Antibody Design Against a Salmonella Sulfate Transporter: Edits at the Binding Site

The target was a sulfate transporter from Salmonella enterica; the sequence used may be a single domain of it. The binder was an antibody Fv, a heavy variable domain (H:) paired with a light one (L:). Every structure and every outcome described here was computed, and none was measured.

Target sequence: MTPQLTWTREAGTLMLAGELDQDVLTPLWDARVEAMTGVTRIDLSQISRVDTGGLALLAHLVNQAKKTGQCRVAVWR

Starting binder: VH: QVQLVQSGAEVRKPGASVKVSCKASGDTFLILPTSWVRQAPGQGLEWMGGILPANDEANYAQAFQGRVTITANESTSTAYMELSSLRSEDTAIYYCAREIGIREGLEYWGAGTLVTVSS VL: DIQMTQSPSTLSASIGDRVTITCRASEGIDNYLAWYQQKPGKAPKLLIYKASRLQSGAPSRFSGSGSGTDFTLTISSLQPDDFATYYCQQDYTEILTFGGGTKLEIK

The two are predicted to dock like this:
């Protein structure tokens, strides 16, 4: 099984899906500025697994977004 | 590794309030919920509420709505639970608990804080 | 709030027995169900998450199954260390709820 991470952005929400894993997070890290443009909400409800590297990435994204505005995190549906 | 260090035992009279603290070690306090769970003597586990510090937003079990306030201080990685209008049936051990993943269960638990309410 | 109904409330069993504990949710919770073990005077310990995923460090004789509303914790061959109280808990919503518990006693 190959870990996969996907994301989409709609109406200020960055929606993540799949596994937020150290092995697959590099594309999101590389795209972080573009992916977070205009984002005030990160939706994690479709994340099935996360490791410590993925949590560190999330903390970074949230901290950066809070410096320029509000950023809320949705964990549940 | 996450450790949760809770404040010490409390004795209160009926009608008073109590505030229990839970200091988390580790680096993910902001994005993972912290829950408060109590257990009266000989009784089961009762979830009271939880907070997601990134949102500064708490959620409460219906039974505790209006009596419990849960807050977090991001700079000290500390969550707080305050229960007001105490009654003898609020005598219990109060636990804080935290996930290390997203919706992957409460992996880490504090040692508990005994709150005794007696007249 | 989602109600979690656990049965039986007390279960007597002998070492070596196969033990089954059930948990029913008042509405569908997919597989967002955890099982905990608690011994007197101690905090609960996570055994199973996502209905069937064995937590690191938990003995392999523990297994979980189910989805939707009906869930089962199974101990394949009961050991002395397994006499404890077991709780299910859903984390499908932001309002978590525990089952009433099952006390597993030595027969």
């Amino acid at each position: 099984m190959t870990p996969q991470l996907t994301w989409t952005r709609e109406a200020g929400t960055l929606m993540l899906a799949g596994e937020l894993d150290q092995d697959v997070l590099t594309p999101l890290w590389d795209a972080r500025v573009e992916a977070m443009t205009g984002v005030t909400r990160i939706d994690l409800s479709q994340i099935s697994r996360v490791d410590t590297g993925g949590l560190a990435l999330l903390a970074h994204l949230v901290n950066q977004a809070k410096k320029t505005g509000q950023c809320r995190v949705a964990v549940w549906r | 590794q996450v450790q949760l260090v809770q404040s010490g035992a409390e004795v209160r009279k009926p009608g008073a309030s109590v505030k229990v603290s839970c200091k988390a070690s580790g680096d993910t306090f902001l994005i993972l919920p912290t829950s408060w769970v109590r257990q009266a003597p000989g009784q089961g586990l009762e979830w009271m509420g939880g907070i997601l510090p990134a949102n500064d937003e708490a959620n409460y079990a219906q039974a505790f709505q209006g009596r419990v306030t849960i807050t977090a201080n991001e700079s000290t990685s500390t969550a707080y639970m305050e229960l007001s209008s105490l009654r003898s049936e609020d005598t219990a051990i109060y636990y804080c608990a935290r996930e290390i993943g997203i919706r992957e269960g409460l992996e880490y638990w504090g040692a508990g804080t005994l709150v005794t309410v007696s007249s | 709030d989602i109600q979690m109904t656990q049965s039986p409330s007390t279960l007597s069993a002998s070492i070596g027995d196969r033990v089954t504990i059930t948990c029913r949710a008042s509405e569908g919770i997919d597989n967002y169900l955890a099982w905990y073990q608690q011994k007197p005077g101690k905090a609960p310990k996570l055994l199973i998450y996502k209905a069937s995923r064995l937590q690191s460090g938990a003995p392999s004789r523990f297994s979980g199954s189910g989805s939707g509303t009906d869930f089962t914790l199974t101990i394949s061959s009961l050991q002395p260390d397994d006499f404890a109280t077991y709780y299910c808990q859903q984390d499908y919503t932001e309002i978590l709820t525990f089952g009433g518990g099952t006390k597993l006693e030595i027969k």

Residues are numbered sequentially along each chain shown. Names with H: or L: belong to the binder; names without a prefix belong to the target.

The site combined a largely nonpolar helical face (Thr52, Leu55, Ala56, Leu58, Ala59, Val62, with Asn63 and Lys66 beside it), a strand edge (Arg72, Val73), and loops carrying Leu44, Ile47, Arg49, Val50, Val75 and Trp76. In the starting model, H:Ile31 lay against Leu55, Leu58, Ala59 and Val62. H:Glu57 formed a salt bridge with Arg72, H:Ile102 sat among Leu44, Ile47 and Val50, and the light chain reached Ser48 and Trp76. This starting binder was the first running best.

1. The first variant carried two edits, H:threonine 28 to serine and H:glutamate 104 to serine. H:Thr28, in the first heavy loop, rested on Leu55; H:Glu104, in the third, made only marginal contact with Ser48, Arg49 and Val50. The pair was predicted to be tolerated, with no real change, and the running best stood. H:Ser28 kept a trace of contact with Leu55, while H:Ser104 held nothing steadily. Since the old contacts were modest, there was probably little to lose.

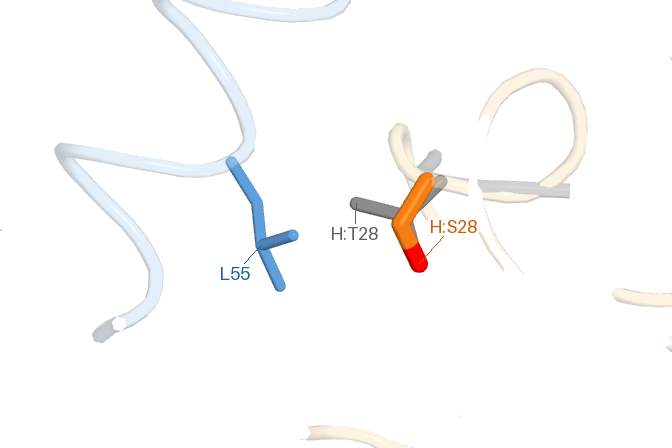
H:threonine 28 to serine near target Leu55, with the old side chain in gray, the new one in orange and the target's residues in blue. The close-ups each come from a single predicted structure, whose polar contacts are dashed; only those that persist from model to model count as bonds in the text.

2. The next variant combined H:proline 33 to phenylalanine with H:glutamate 104 to glutamine. H:Pro33 had grazed Trp76, and H:Glu104 had its marginal contacts around Arg49. This variant outperformed the running best in silico by a large margin and replaced it. H:Gln104 now packed against Arg49, and its side chain hydrogen-bonded to the backbone of Val50; H:Phe33 only grazed Arg77. Several contacts of the second heavy loop, to Lys66 and Val73, were lost. An uncharged polar side chain may suit position 104, but the two edits were not separated.

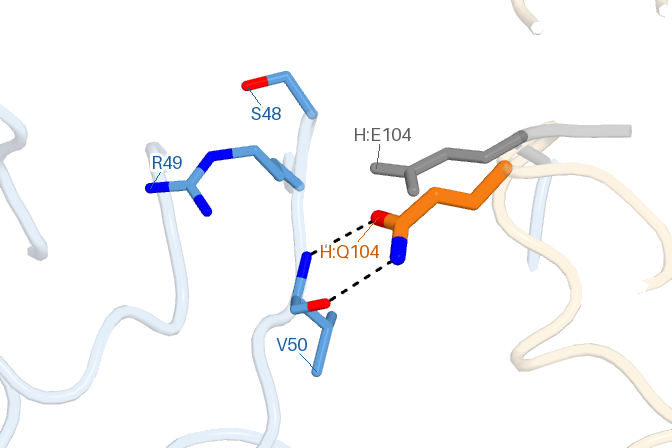
H:glutamate 104 to glutamine, shown with target Ser48, Arg49 and Val50.

3. A single edit followed, H:leucine 30 to histidine. In the running best, H:Leu30 packed on Val62 and on Lys66. The variant was computed to be unfavorable, and the running best was kept. H:His30 did find partners: its side chain hydrogen-bonded to Asn63 and to the backbone of Ala59, and it packed on Ala59 and Val62. It gave up Lys66, however, and the backbone hydrogen bond from H:Asp27 to Asn63 disappeared. The new polar contacts apparently did not repay the loss of a nonpolar side chain.

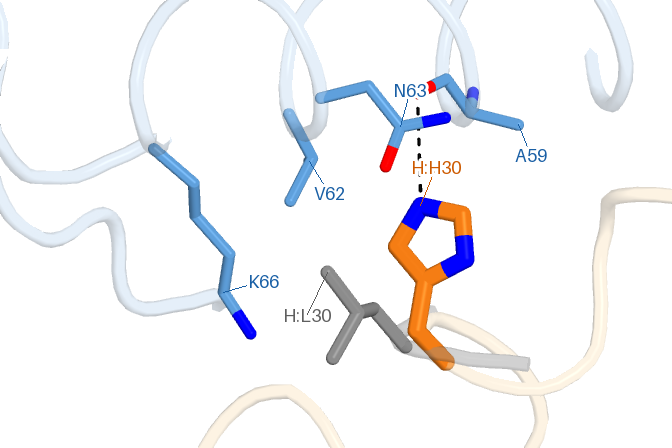
H:leucine 30 to histidine, shown with target Ala59, Val62, Asn63 and Lys66.

4. Three edits came together here: H:threonine 28 to phenylalanine, H:alanine 54 to valine, and H:glutamate 99 to aspartate. H:Thr28 packed on Leu55, H:Ala54 skimmed Gln70, Cys71 and Val73, and H:Glu99 had no steady contact. The variant was predicted to be advantageous and became the running best. H:Phe28 spread over Leu55, Ala56 and Ala59, H:Val54 packed on Val73, and H:Asp99 still touched nothing steadily. Larger nonpolar side chains at 28 and 54 plausibly helped, though the shares of the three edits remain unknown.

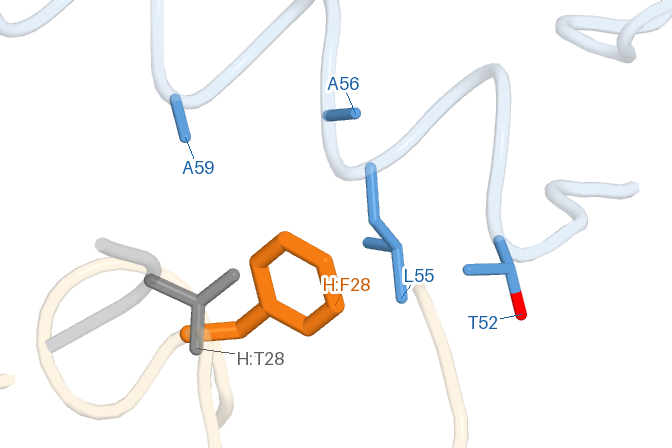
H:threonine 28 to phenylalanine, shown with target Thr52, Leu55, Ala56 and Ala59.

5. H:isoleucine 31 to arginine was tested alone. H:Ile31 packed on four helix residues, Leu55, Leu58, Ala59 and Val62. The variant was predicted to be severely damaging, so the running best was retained. H:Arg31 made no steady contact, and H:Phe28 lost its hold on Leu55 and Ala56. A charged side chain is a poor match for a greasy helical surface, which likely explains much of the drop.

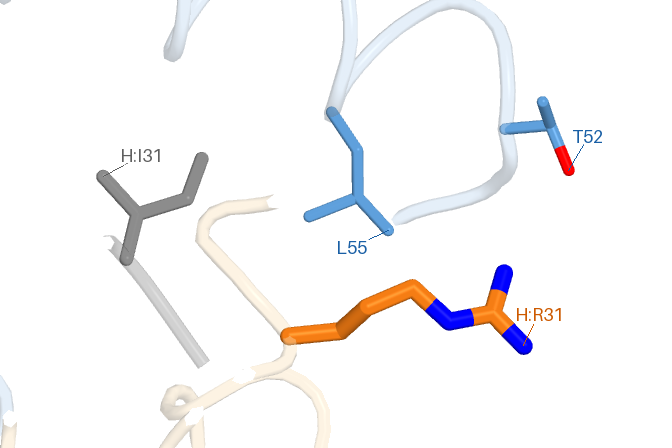
H:isoleucine 31 to arginine near target Thr52 and Leu55, with the old binder laid onto the new pose.

6. On the light chain, L:tyrosine 32 was changed to arginine. The tyrosine, in the first light loop, only brushed Ser45. By the model, the variant was about as likely to bind as the running best, which was left in place. L:Arg32 made no steady contact with the target. With so slight a contact at the outset, a neutral result is unsurprising.

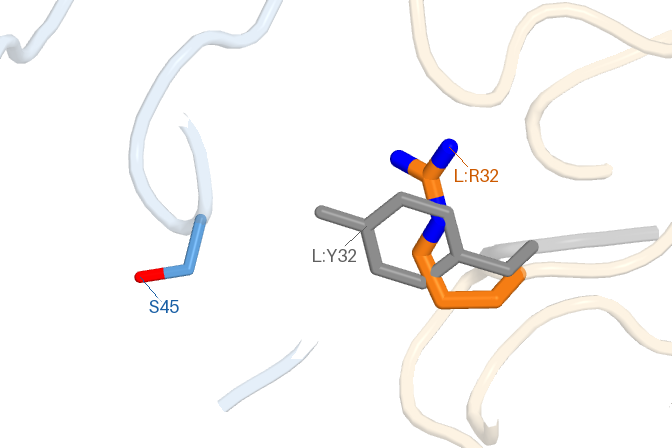
L:tyrosine 32 to arginine, shown with target Ser45.

7. This variant paired H:phenylalanine 28 to threonine with H:phenylalanine 33 to proline, restoring the starting residue at both positions. H:Phe28 covered Leu55, Ala56 and Ala59, and H:Phe33 by now packed on Trp76. The variant was expected to be a much weaker binder, and the running best did not change. H:Thr28 merely grazed Leu55, and H:Pro33 had no steady contact. The loss of two aromatic surfaces probably mattered, without showing which counted for more.

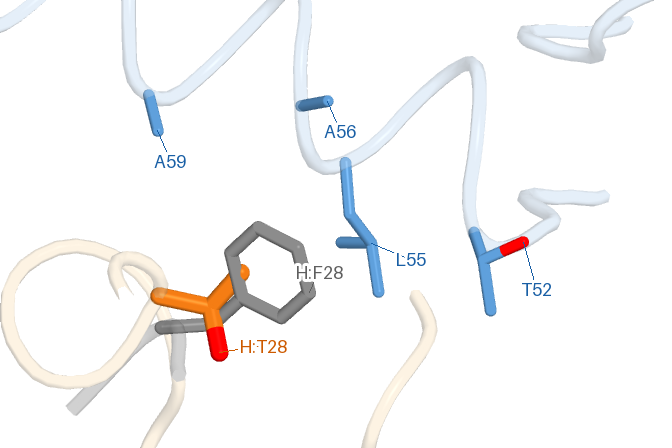
H:phenylalanine 28 to threonine, shown with target Thr52, Leu55, Ala56 and Ala59.

8. Two edits were joined, H:isoleucine 31 to alanine and H:arginine 103 to tyrosine. H:Ile31 packed on its four helix residues; H:Arg103 packed on Val75 and Trp76, and its side chain hydrogen-bonded to the backbone of Val75. The variant underperformed the running best in silico by a wide margin and was not adopted. H:Ala31 scarcely met Leu55, and H:Tyr103 kept only Trp76. Alanine was probably too small to fill the place of isoleucine, but the tyrosine may share the blame.

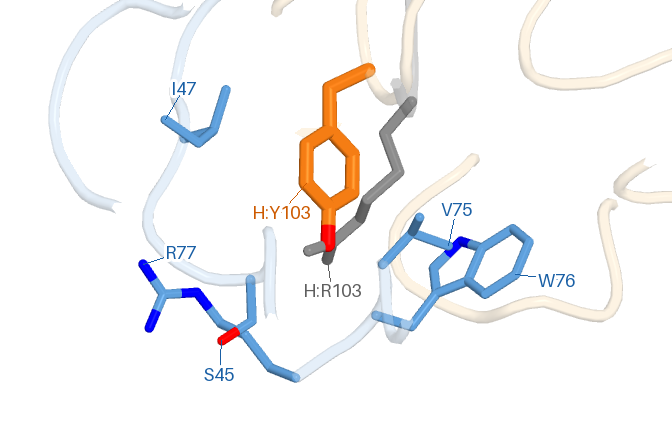
H:arginine 103 to tyrosine, shown with target Ser45, Ile47, Val75, Trp76 and Arg77.

9. L:threonine 93 to glutamine was a lone edit in the third light loop. The threonine's backbone hydrogen-bonded to Trp76. The variant was less likely to bind, by the model, and the running best remained. The backbone hydrogen bond survived, and H:Ile100 gained packing on Val50 and Leu55. Yet H:Arg103 lost its contacts with Val75, and the backbone hydrogen bond from H:Asn55 to Arg72 also went. The cost therefore seemed to arise away from the edited residue.

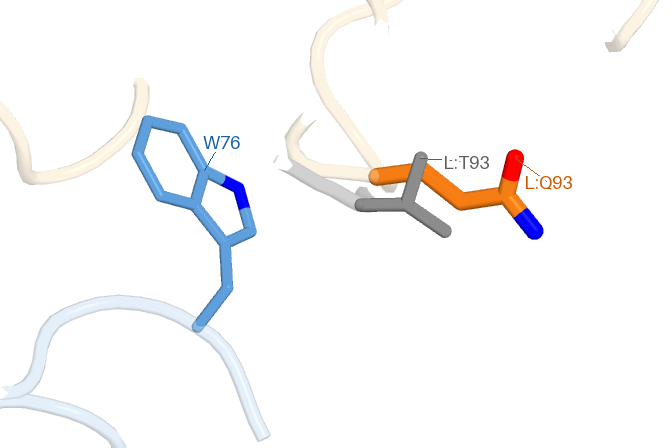
L:threonine 93 to glutamine, shown with target Trp76.

10. The next three edits were H:valine 54 to glycine, H:glutamine 104 to glycine, and L:aspartate 91 to asparagine. H:Val54 packed on Val73, H:Gln104 held Arg49 and the backbone of Val50, and the backbone of L:Asp91 hydrogen-bonded to Trp76. The combination was computed to be strongly unfavorable, leaving the running best as it was. The predicted placement was too uncertain for new contacts to be read. Two glycines remove side chains that had been in contact, a plausible cost, but no single edit can be blamed.

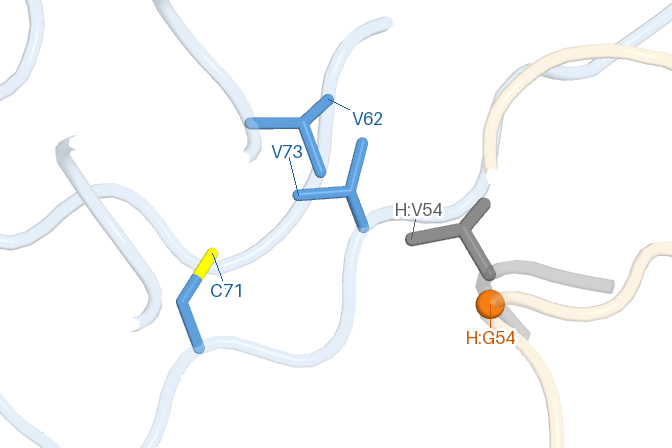
H:valine 54 to glycine, shown with target Val62, Cys71 and Val73.

11. H:isoleucine 102 to lysine was made with L:leucine 96 to arginine. H:Ile102 packed on Leu44, Val50 and Val75, while L:Leu96 just skimmed Trp76. The pair was expected to be a weaker binder, and the running best was kept. The side chain of H:Lys102 hydrogen-bonded to the backbones of Leu44, Ile47 and Val75 and packed on Ile47 and Val50; L:Arg96 still only skimmed Trp76. H:Arg103 lost its contacts with Val75. A charge placed among nonpolar residues may have cost more than the new hydrogen bonds returned.

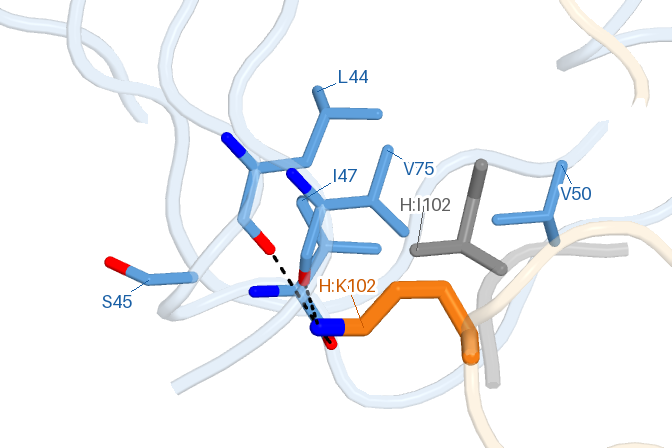
H:isoleucine 102 to lysine, shown with target Leu44, Ser45, Ile47, Val50 and Val75.

12. H:leucine 32 to phenylalanine was combined with L:threonine 93 to isoleucine. H:Leu32 packed on Leu55, and the backbone of L:Thr93 hydrogen-bonded to Trp76. The result was predicted to be damaging, and the running best held its place. H:Phe32 still packed on Leu55, and L:Ile93 kept the backbone hydrogen bond. The listed contacts do not explain the decline.

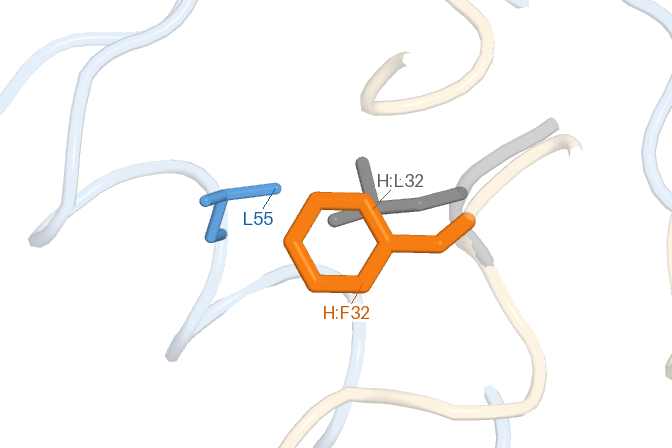
H:leucine 32 to phenylalanine, shown with target Leu55.

13. Three heavy-chain edits were tried together: H:phenylalanine 28 to valine, H:isoleucine 31 to tryptophan, and H:valine 54 to methionine. The first two residues covered the helix from Leu55 to Val62, and the third packed on Val73. The variant was far less likely to bind, by the model, so the running best was unchanged. Its placement was not predicted reliably enough to describe contacts. All three replacements were nonpolar, so polarity is not the explanation; a change of size at one or more positions may be.

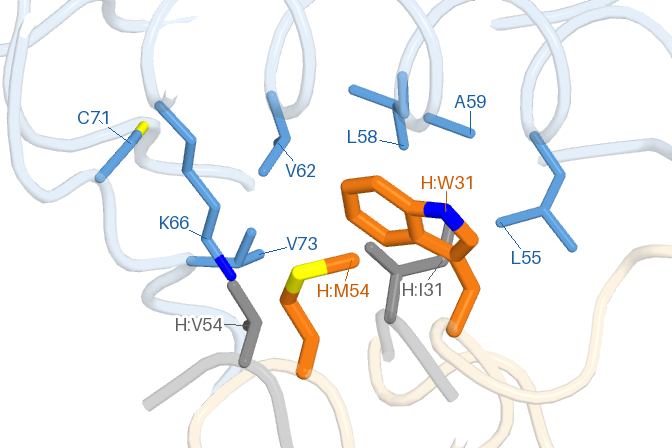
H:isoleucine 31 to tryptophan and H:valine 54 to methionine, shown with target Leu55, Leu58, Ala59, Val62, Lys66, Cys71 and Val73.

14. Here H:phenylalanine 28 became threonine, H:aspartate 99 became glutamate, and H:glutamine 104 became glutamate. H:Phe28 packed on Leu55, Ala56 and Ala59, H:Asp99 had no steady contact, and H:Gln104 held Arg49 and the backbone of Val50. The variant was computed to be heavily unfavorable and was set aside. H:Thr28 only grazed Leu55, H:Glu99 grazed Trp76, and H:Glu104 fell back to marginal contact with Ser48, Arg49 and Val50. L:Tyr92 gained contacts with Arg77, which evidently did not compensate for the lost contacts.

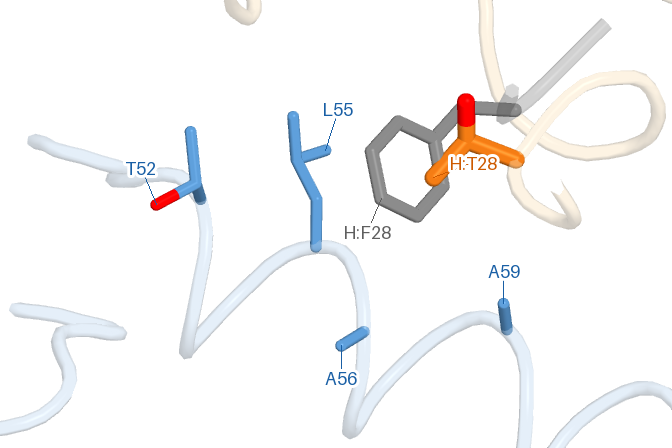
H:phenylalanine 28 to threonine, shown with target Thr52, Leu55, Ala56 and Ala59.

15. This variant held H:leucine 30 to valine, H:asparagine 55 to lysine, and L:aspartate 91 to serine. H:Leu30 packed on Lys66. H:Asn55 packed on Arg72, to which its backbone also hydrogen-bonded, and its side chain hydrogen-bonded to the backbone of Val73. The backbone of L:Asp91 bonded to Trp76. The variant was predicted to be severely damaging, and the running best carried on. Its contacts could not be read with confidence. Lysine beside Arg72 would set two positive charges near each other, one possible cause among three edits.

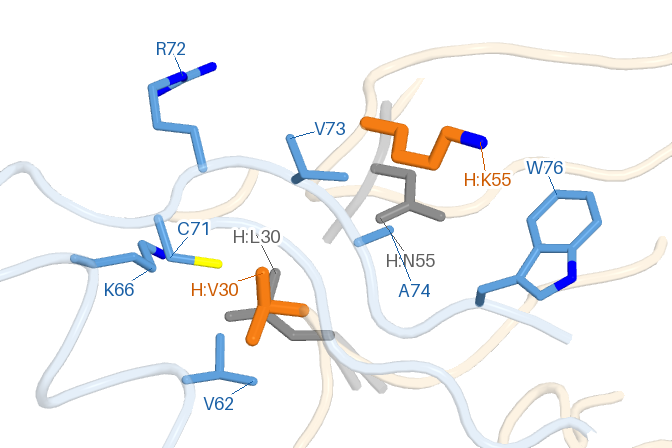
H:asparagine 55 to lysine and H:leucine 30 to valine, shown with target Val62, Lys66, Cys71, Arg72, Val73, Ala74 and Trp76.

16. H:phenylalanine 33 to methionine was joined by H:glutamine 104 to tyrosine. H:Phe33 packed on Trp76; H:Gln104 packed on Arg49 and hydrogen-bonded to the backbone of Val50. The variant underperformed in silico, and the running best stayed. H:Met33 still packed on Trp76, and H:Tyr104 kept both old contacts while adding packing on Val50. H:Arg103, however, lost its hydrogen bond to the backbone of Val75. The edited positions themselves offer no clear reason.

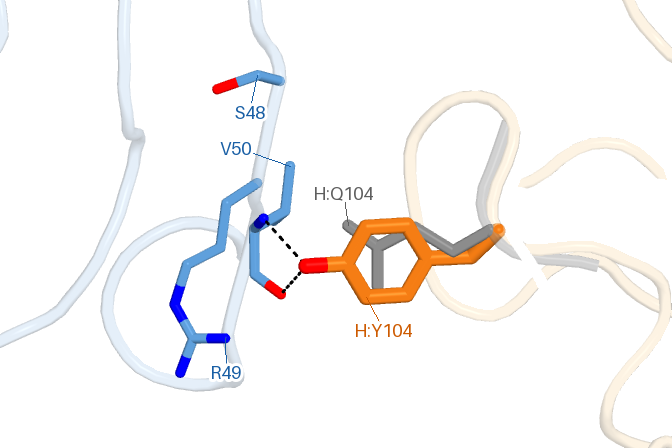
H:glutamine 104 to tyrosine, shown with target Ser48, Arg49 and Val50.

17. The edits were H:phenylalanine 28 to methionine, L:tyrosine 32 to threonine, and L:glutamate 94 to tyrosine. H:Phe28 packed on Leu55, Ala56 and Ala59, L:Tyr32 brushed Ser45, and L:Glu94 packed on Trp76. Together they were expected to make a weaker binder, and the running best was not displaced. H:Met28 kept Leu55 and Ala56 but not Ala59, L:Thr32 had no steady contact, and L:Tyr94 still packed on Trp76. Reduced coverage of the helix by methionine may have contributed.

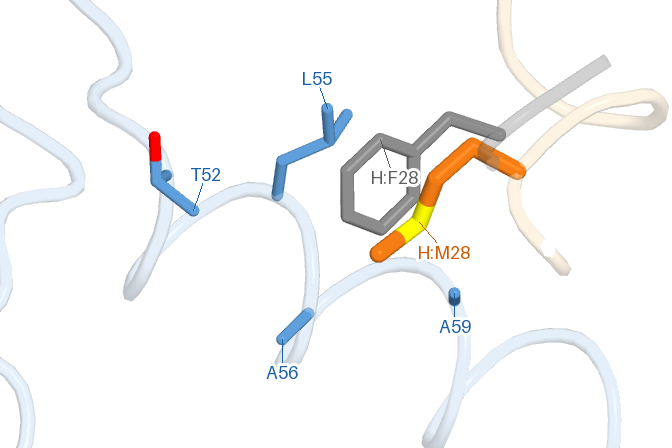
H:phenylalanine 28 to methionine, shown with target Thr52, Leu55, Ala56 and Ala59.

18. H:isoleucine 100 to glycine was a single edit in the third heavy loop, where the isoleucine barely met Leu55. The variant was computed to be favorable and became the running best. H:Gly100 touched Leu55 just as faintly. Elsewhere, L:Arg53 gained a salt bridge with Glu19 and packing on Arg49, while H:Asn55 lost its backbone hydrogen bond to Arg72. The new pairing of opposite charges may account for part of the gain; the contacts at position 100 do not.

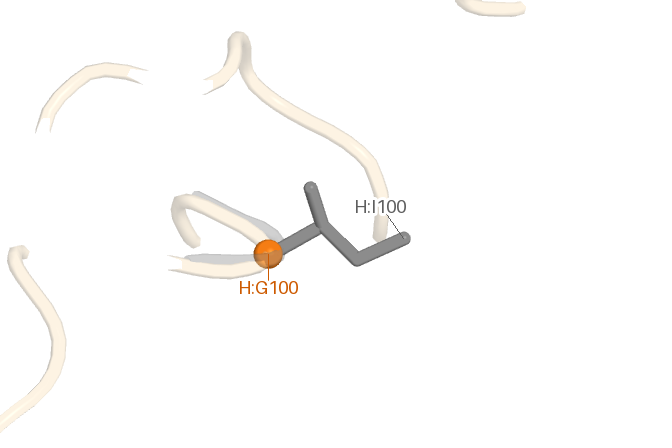
H:isoleucine 100 to glycine, with no target residue close enough to be drawn.

The overall best was this last variant, predicted to be far better than the starting binder. It carried phenylalanine at H:28 and H:33, valine at H:54, aspartate at H:99, glycine at H:100 and glutamine at H:104; its light chain was unchanged.

Final binder: VH: QVQLVQSGAEVRKPGASVKVSCKASGDFFLILFTSWVRQAPGQGLEWMGGILPVNDEANYAQAFQGRVTITANESTSTAYMELSSLRSEDTAIYYCARDGGIRQGLEYWGAGTLVTVSS VL: DIQMTQSPSTLSASIGDRVTITCRASEGIDNYLAWYQQKPGKAPKLLIYKASRLQSGAPSRFSGSGSGTDFTLTISSLQPDDFATYYCQQDYTEILTFGGGTKLEIK

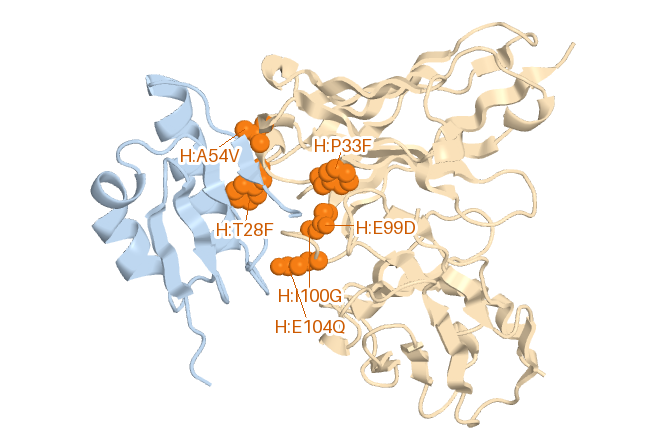
The whole final complex, with the target in pale blue, the binder in pale orange, and the side chains that differ from the start as orange spheres.

What the predictions favored was, first, nonpolar cover for the helix. H:31 carried the clearest lesson: arginine alone was strongly unfavorable, and variants containing alanine or tryptophan there also fell far behind isoleucine. At H:28, phenylalanine belonged to the best design, and variants with threonine, valine or methionine in its place ranked lower, always alongside other edits. Leucine was preferred to histidine at H:30.

Around Trp76 and the neighboring loops, the favored set was phenylalanine at H:33, isoleucine at H:102, arginine at H:103 and glutamine at H:104. The evidence for each came from combined edits, so it is suggestive only. At the strand edge, valine at H:54 and asparagine at H:55 served Val73 and Arg72, with the same reservation, while H:Glu57 paired with Arg72 throughout the accepted designs and was never tested by an edit.

On the light chain, threonine at L:93 was favored over glutamine, even though both kept the backbone hydrogen bond to Trp76. L:32 tolerated arginine. Glycine at H:100 was favored over isoleucine, a reminder that a residue with little contact can still matter.

The predictions advise against placing charge on the nonpolar helix, shrinking the side chain at H:31, or assuming that a new hydrogen bond repays lost nonpolar packing.